# Mutating a nanobody against a CdiI domain protein

The target was a CdiI immunity protein domain-containing protein from Oxalobacteraceae.

Target sequence: MSDIESFQFFVYPAVDEGLALRLLGDLMGVLVESTDLLTERASAFAQVSCYSEGFEQGFLISWRRETAREIVQNEVLGQLSSLLKISALLEPSSESERWWLFNPNGLSEVNVRYLSDGIEVEAIE

Starting nanobody, numbered sequentially: QVQLVESGGGLVQAGGSLRLSCAASGSLSSRNNVGWYRQAPGKQRELVAAIEGRLKPKYADSVKGRFTLSRDNAKNTVYLQMNSLKPEDTAVYYCNVTRGREYWGQGTQVTVSS

Computed backbone of the complex, before any changes:
């Protein structure tokens, strides 16, 4: 049985990793650090990936359940998008096939397309 | 609930190859992130290779060109093909699968003799 929760999203344009993780920590109410093997005091760990097409970074945040009781992913990403002036792309954990796109000005449901090295939003007709 | 079991480790001469398998007891889908990590004695765990959802595999610099990560969702199995093995690849290799929850295997030992 897993006691580890995870939260994944994609960002465009790329942001400074250190700044993003500090803001995420503030918004989530935990200390977030890279999955850098040199740190052992973090409450949550982040794996940041870079892509050459579409959304330029992917963030995967993991934490033990007892470390953070409830993470409201839409609120966190809405605030992150506004604070950093970026777009964030979130795949819902539910059965929905539509993704959430967060912009500084709002939230919308979108379809996505996988590229050779990345992911992008498809137009909604 | 997903249980992960690694296999395929062992002792191999430098320059040799091994193929690690990670069998999942639950369903895997293209939306799961899958990967392999390793930890050598006295060292911290490090990422070896990962597939994030439906995106292309990514690799640690130390293994690029030598290791190939793949998955077969129909068989609920993740593979790591390791070629041109070096003594510094000696470690316990752990399978990792995530989406909403994060799961780890118990690890499989890989030992590369010089």
């Amino acid at each position: 049985m897993s006691d580890i929760e995870s939260f994944q999203f994609f960002v465009y344009p790329a942001v400074d990793e250190g700044l993003a993780l500090r803001l995420l920590g503030d918004l989530m109410g935990v200390l977030v650090e890279s999955t850098d093997l040199l740190t052992e005091r973090a409450s949550a760990f982040a794996q940041v990936s870079c892509y050459s097409e579409g959304f330029e970074q992917g963030f995967l945040i993991s934490w033990r359940r007892e470390t953070a009781r409830e993470i409201v992913q839409n609120e966190v990403l809405g605030q992150l998008s506004s604070l950093l002036k970026i777009s964030a792309l979130l795949e819902p954990s539910s059965e929905s096939e539509r993704w959430w796109l967060f912009n500084p000005n709002g939230l919308s449901e979108v379809n996505v397309r996988y590229l050779s090295d990345g992911i992008e939003v498809e137009a909604i007709e | 609930q997903v249980q992960l079991v690694e296999s395929g480790g062992g002792l191999v001469q430098a320059g040799g190859s091994l193929r690690l398998s990670c069998a999942a007891s639950g369903s895997l889908s293209s939306r799961n992130n899958v990967g392999w990590y390793r930890q050598a004695p006295g060292k911290q765990r490090e990422l070896v290779a990962a597939i994030e959802g439906r995106l292309k595999p990514k690799y640690a610099d130390s293994v690029k060109g030598r290791f190939t990560l793949s998955r077969d969702n129909a068989k609920n199995t993740v593979y790591l093909q390791m070629n041109s093995l070096k003594p510094e690849d000696t470690a316990v290799y752990y399978c990792n699968v995530t989406r909403g929850r994060e799961y780890w295997g118990q690890g499989t030992q890989v030992t590369v003799s010089s």

None of these binders was made or assayed, so every structure and binding effect below is a prediction.

## The CDR3 and CDR2 loops

The first mutation was R101F, in CDR3. The arginine had packed against target S2 and R65 and hydrogen-bonded to the S2 backbone, although it lay near the like charge of R65. The mutant's predicted affinity was far lower than that of the starting design, the first incumbent. The model could not place it reliably on the target. Phenylalanine removed both a possible repulsion and a hydrogen bond donor, and this early interface may have been too fragile to spare the bond.

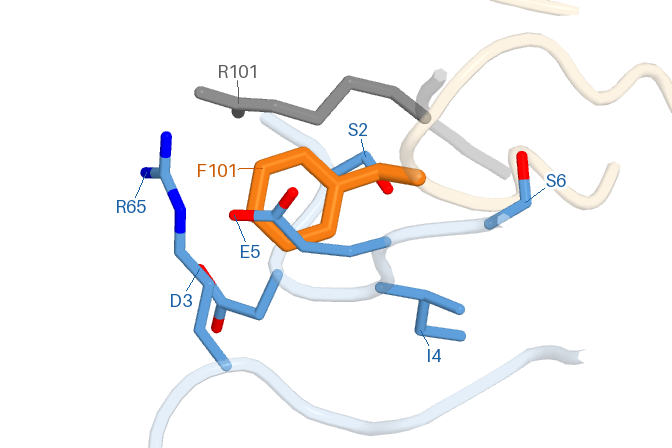
R101F laid onto the earlier pose near target S2, E5 and R65, with the old side chain gray, the new one orange and target residues blue. Here and below, any dashes link polar atoms that lie close in one sampled model; the text follows the consensus of the predictions, so the two can differ.

In CDR2, R54V replaced an arginine that rested against target Y114. If tested, this mutant would be expected to fall far behind the incumbent. No dependable binding arrangement emerged. Arginine can lay its long chain and flat, charged tip against an aromatic ring, which short, branched valine probably could not imitate.

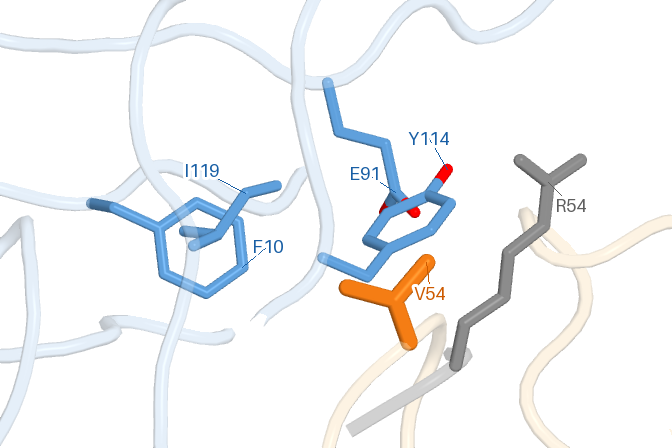
R54V with target F10, E91, Y114 and I119.

E52L changed a CDR2 glutamate that hydrogen-bonded to target Q47, S49 and Y51. When introduced, it greatly improved predicted binding, and the mutant became the incumbent. Leucine packed against target F10 and G58, while framework Q44 lost touch with target L38. Burying a carboxylate means stripping away its water, and the hydrogen bonds may not have repaid that cost on a surface that also offered nonpolar packing.

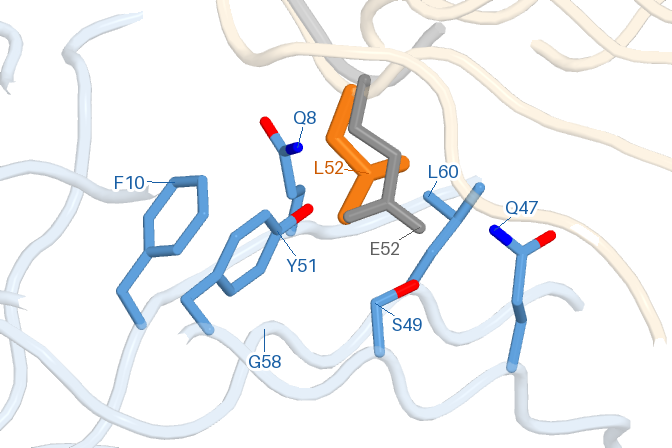
E52L with target F10, Q47, S49, Y51 and G58.

With L52 in place, R54P again changed the arginine lying against target Y114. The modelled affinity dropped far below the incumbent's. Proline still touched Y114, but binder R31 lost its packing and salt bridge with target E91, and binder K56 left target D117. These wider losses suggested that the binder had shifted, perhaps because proline constrained the loop and lacked arginine's reach.

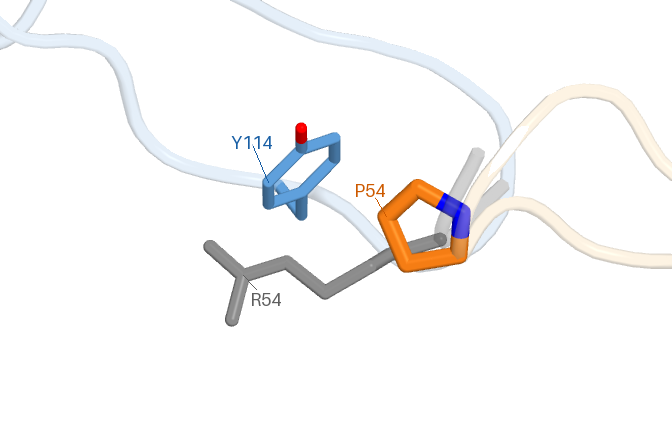
R54P beside target Y114.

E102N altered a CDR3 glutamate that packed on target I4 and hydrogen-bonded to target S62, while its backbone bonded to target S2 and I4. In a test, the mutant should trail the incumbent by a wide margin, according to the prediction. Its position on the target became uncertain. Asparagine is shorter and uncharged, and may have been unable to reach S62 while the backbone stayed paired with I4.

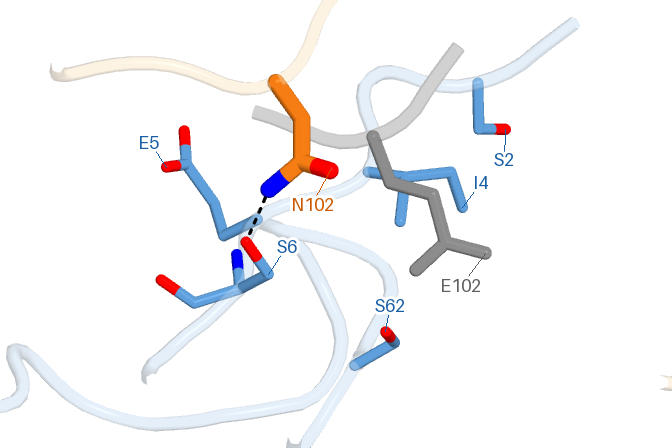
E102N with target S2, I4 and S62.

K58G removed a CDR2 side chain that, in the incumbent, packed on target Y51, hydrogen-bonded to the target's C50 backbone and formed a salt bridge with target D117. The mutation severely impaired predicted binding, and the model found no trustworthy placement. Lysine had supplied a hydrocarbon stem for the ring and a charged tip for the polar partners. Glycine offered neither and probably loosened the backbone too.

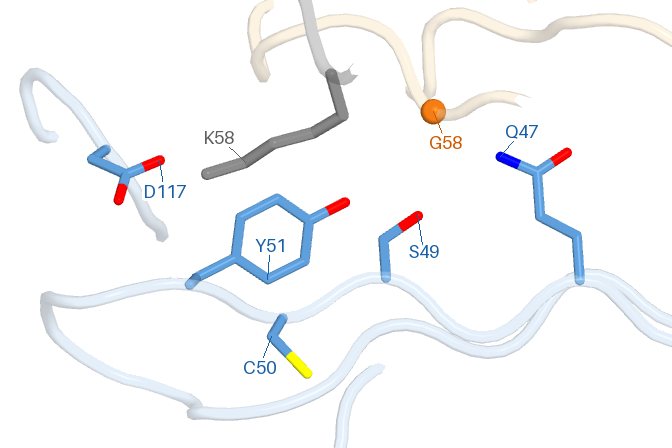
K58G with target C50, Y51 and D117.

G53L added a side chain in CDR2 where glycine had only grazed target Q8. The computed affinity was higher than the incumbent's, so L53 was carried forward with L52. The new leucine packed against target Q8, F10, W99 and Y114, although binder L52 gave up its contact with target G58. It appeared to fill a vacant space lined largely by aromatic rings, a natural setting for a nonpolar side chain.

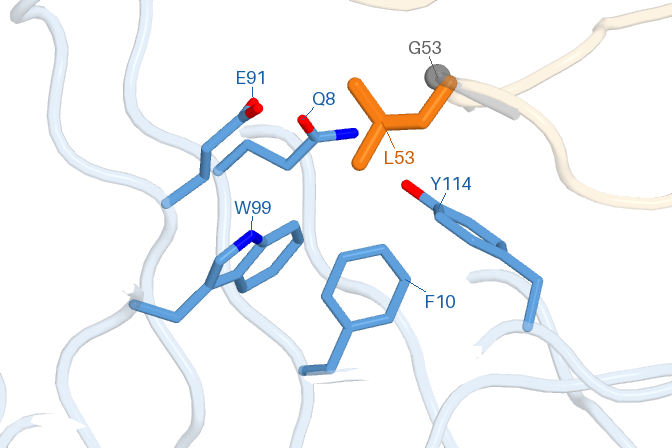
G53L with target Q8, F10, W99 and Y114.

## CDR3 along the target's N-terminal strand

G100N replaced a glycine whose backbone hydrogen-bonded to target S6, including to its main chain. If tested, this mutant would be expected to come out ahead, and it became the incumbent, carrying L52, L53 and N100. Asparagine kept the S6 bonds, packed on target S93 and hydrogen-bonded to that residue's backbone. Binder N33 also gained packing on target L60, and binder R99 a bond to the target's P92 backbone. The small amide probably helped by engaging a neighboring loop without disturbing the strand pairing.

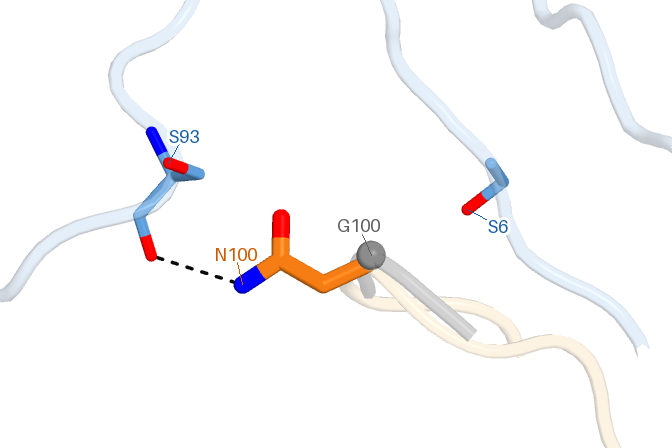
G100N with target S6 and S93.

E102Q returned to the glutamate that contacted target S2, I4 and S62, this time preserving its length. The change weakened predicted binding and was not kept. Glutamine retained the I4 and S62 contacts, but the backbone bond to S2 disappeared, as did the packing of binder R101 on target E5. Taken with E102N, this suggested that both length and the carboxylate mattered, although no salt bridge explained a need for charge.

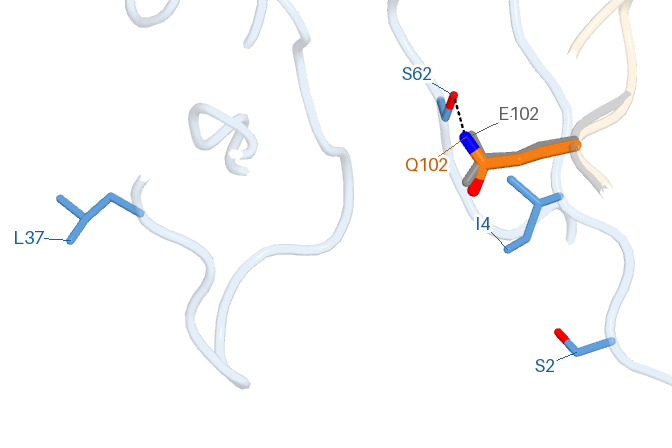
E102Q with target S2, I4, L37 and S62.

R101F was then tried in the current incumbent, where the arginine packed on target E5, bonded to the target's S2 backbone and still lay near target R65. The predicted affinity was about the same, and the incumbent stayed. Phenylalanine kept the E5 packing and shed both the hydrogen bond and the like-charge pairing, changes that may have offset each other. The same mutation had been very costly in the starting design, so the intervening changes had perhaps made the interface less dependent on this arginine.

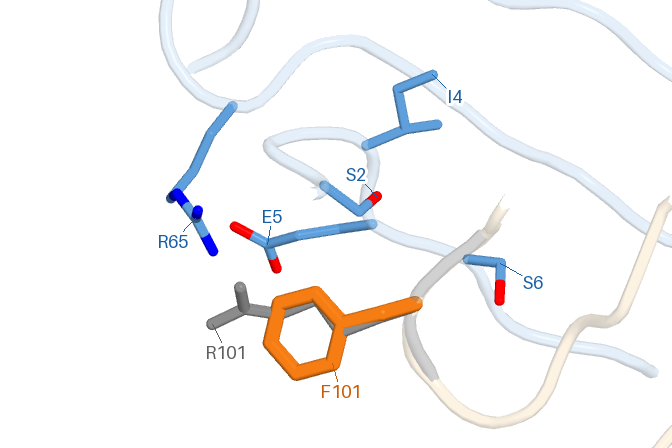
R101F with target S2, E5 and R65.

## The arginines of the three loops

R54Y put an aromatic ring in place of the CDR2 arginine that lay against target Y114. The prediction was that it would finish far behind the incumbent in a test. Tyrosine still packed on Y114, and binder R31 gained contact with target E95, but binder R31 and R99 lost their bonds to the backbones of target S96 and S94, respectively. With valine, proline and tyrosine all faring poorly, arginine's charge or flexible reach probably mattered beyond simply touching Y114.

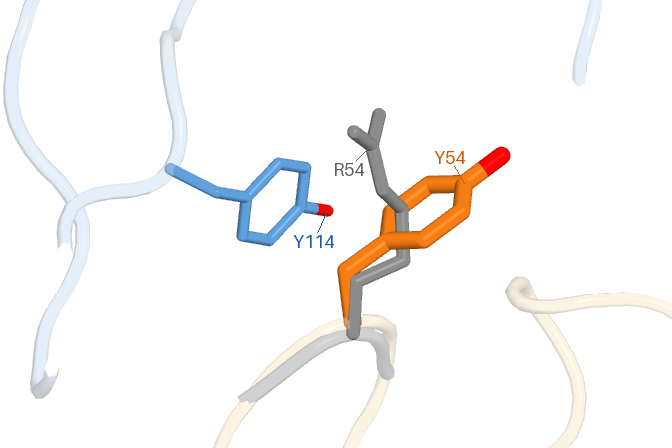
R54Y beside target Y114.

R101P changed the CDR3 arginine that packed on target E5 and bonded to the target's S2 backbone. Once introduced, it sharply reduced modelled binding. Proline only brushed S2. Binder R31 and R99 also lost backbone partners at target S96 and P92, respectively, and binder N33 left target L60. Since phenylalanine had been tolerated in this incumbent, the likelier cause was proline's restricted backbone, set between residues that paired with the target strand.

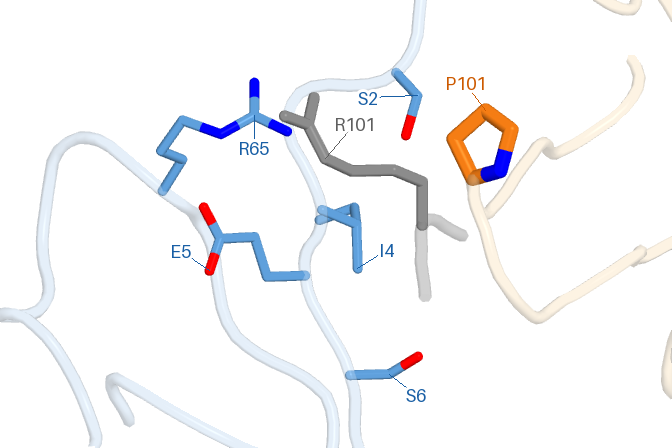
R101P with target S2, I4, E5 and S6.

In CDR1, R31K replaced an arginine that formed a salt bridge with target E91 and hydrogen-bonded to the backbones of target P92 and S96. The mutant's predicted affinity was lower than the incumbent's. Lysine preserved the salt bridge but neither backbone bond, and binder R99 and N100 lost their bonds to target P92 and S93, respectively. Charge alone seemed insufficient, probably because arginine's broad guanidinium group can donate hydrogen bonds to more widely spaced partners.

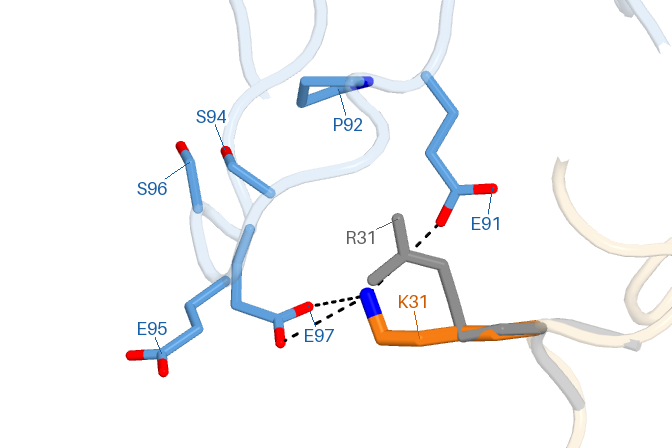
R31K with target E91, P92 and S96.

R101Y offered another replacement for the CDR3 arginine beside target S2, E5 and R65. If tested, it would be expected to come out roughly level with the incumbent, which was retained. Like phenylalanine, tyrosine packed on E5 without bonding to S2. Its hydroxyl found no evident partner, suggesting that either ring served about as well as arginine in this background.

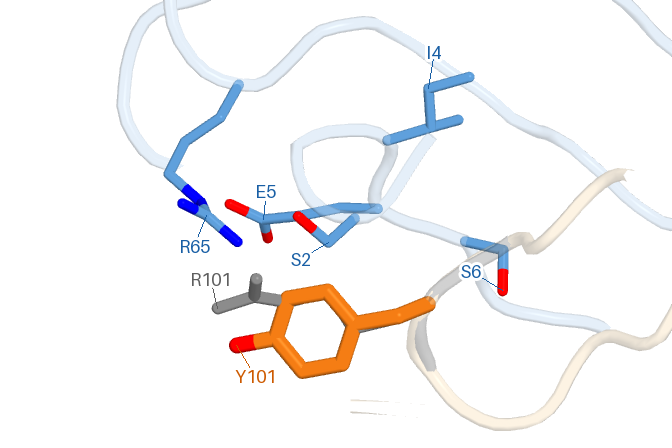
R101Y with target S2, E5 and R65.

## The flanks of CDR3

T98A shortened a threonine at the start of CDR3 that packed against target L60. The mutation impaired computed binding and was dropped. Alanine still touched L60, while binder R101 lost its packing on target E5. The contacts explained little, though threonine's branched side chain may have filled the space better or steadied the loop.

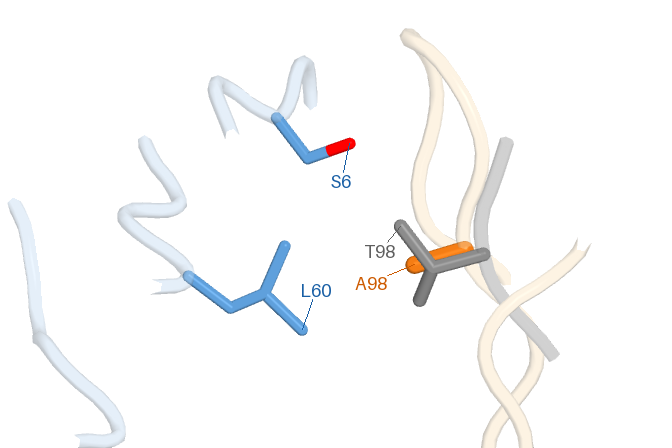
T98A with target S6 and L60.

At the other end of CDR3, Y103R replaced a tyrosine that rested on target S2. The predicted affinity fell far below the incumbent's. Arginine made no lasting contact, binder R101 and E102 lost their hydrogen bonds to S2, and framework Q1 left target M1. Binder R31 gained a salt bridge and a backbone bond with target E95, evidently too little to compensate. The tyrosine ring had probably helped hold the target's N terminus against the binder.

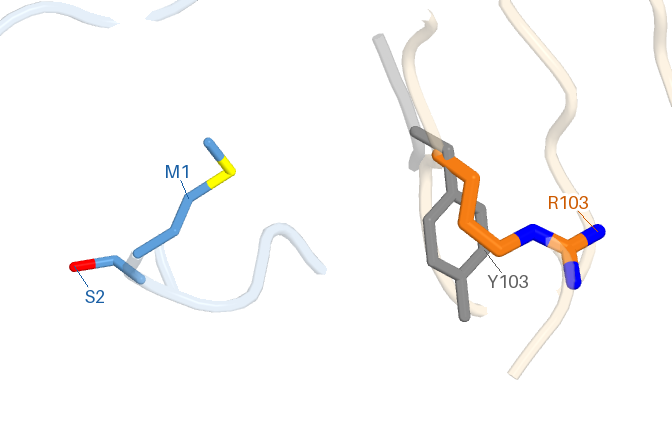
Y103R with target M1 and S2.

## The interface as a whole

The best design combined E52L, G53L and G100N. It was predicted to bind far better than the starting nanobody, and its interface was modelled with confidence.

Final sequence: QVQLVESGGGLVQAGGSLRLSCAASGSLSSRNNVGWYRQAPGKQRELVAAILLRLKPKYADSVKGRFTLSRDNAKNTVYLQMNSLKPEDTAVYYCNVTRNREYWGQGTQVTVSS

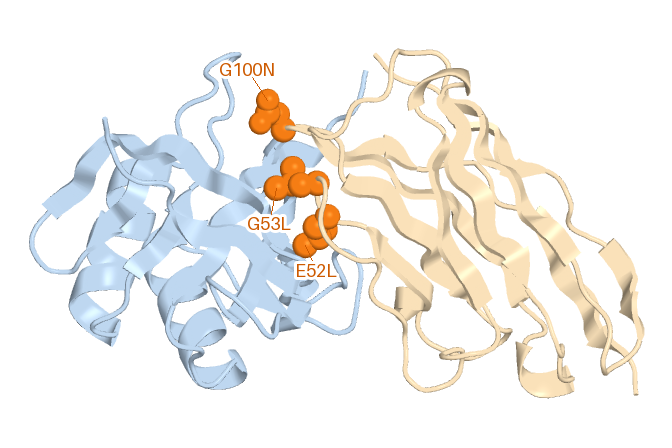
The final complex, with the target pale blue, the binder pale orange and the side chains that differ from the start as orange spheres.

The predictions favored nonpolar CDR2 side chains against the target's aromatic surface of F10, Y51, W99 and Y114. Binder L53 and the unmutated L55 supplied that packing. Leucine was also preferred to glutamate at binder position 52, although it had no steady contact in the final model, so removing the charge may have been much of its value. Nearby, the predictions favored keeping binder R54 against target Y114 and binder K58 reaching target C50, Y51 and D117.

In CDR3, they favored a backbone able to pair with target I4 and S6, with asparagine at binder position 100 reaching target S93 and glutamate at 102 reaching target S62. Threonine at 98 and tyrosine at 103 were preferred on the flanks. The target's E91–S96 loop suited side chains that could hydrogen-bond to its backbone, notably binder R31 and R99, which also paired with the charge of target E91.

Binder position 101 accepted arginine, phenylalanine or tyrosine, though the rings were tolerated only in the improved design. The predictions argued against proline at 54 or 101, against stripping down the side chains at 58 or 98, and against assuming that R31K or E102Q would be harmless because the chemistry looked similar.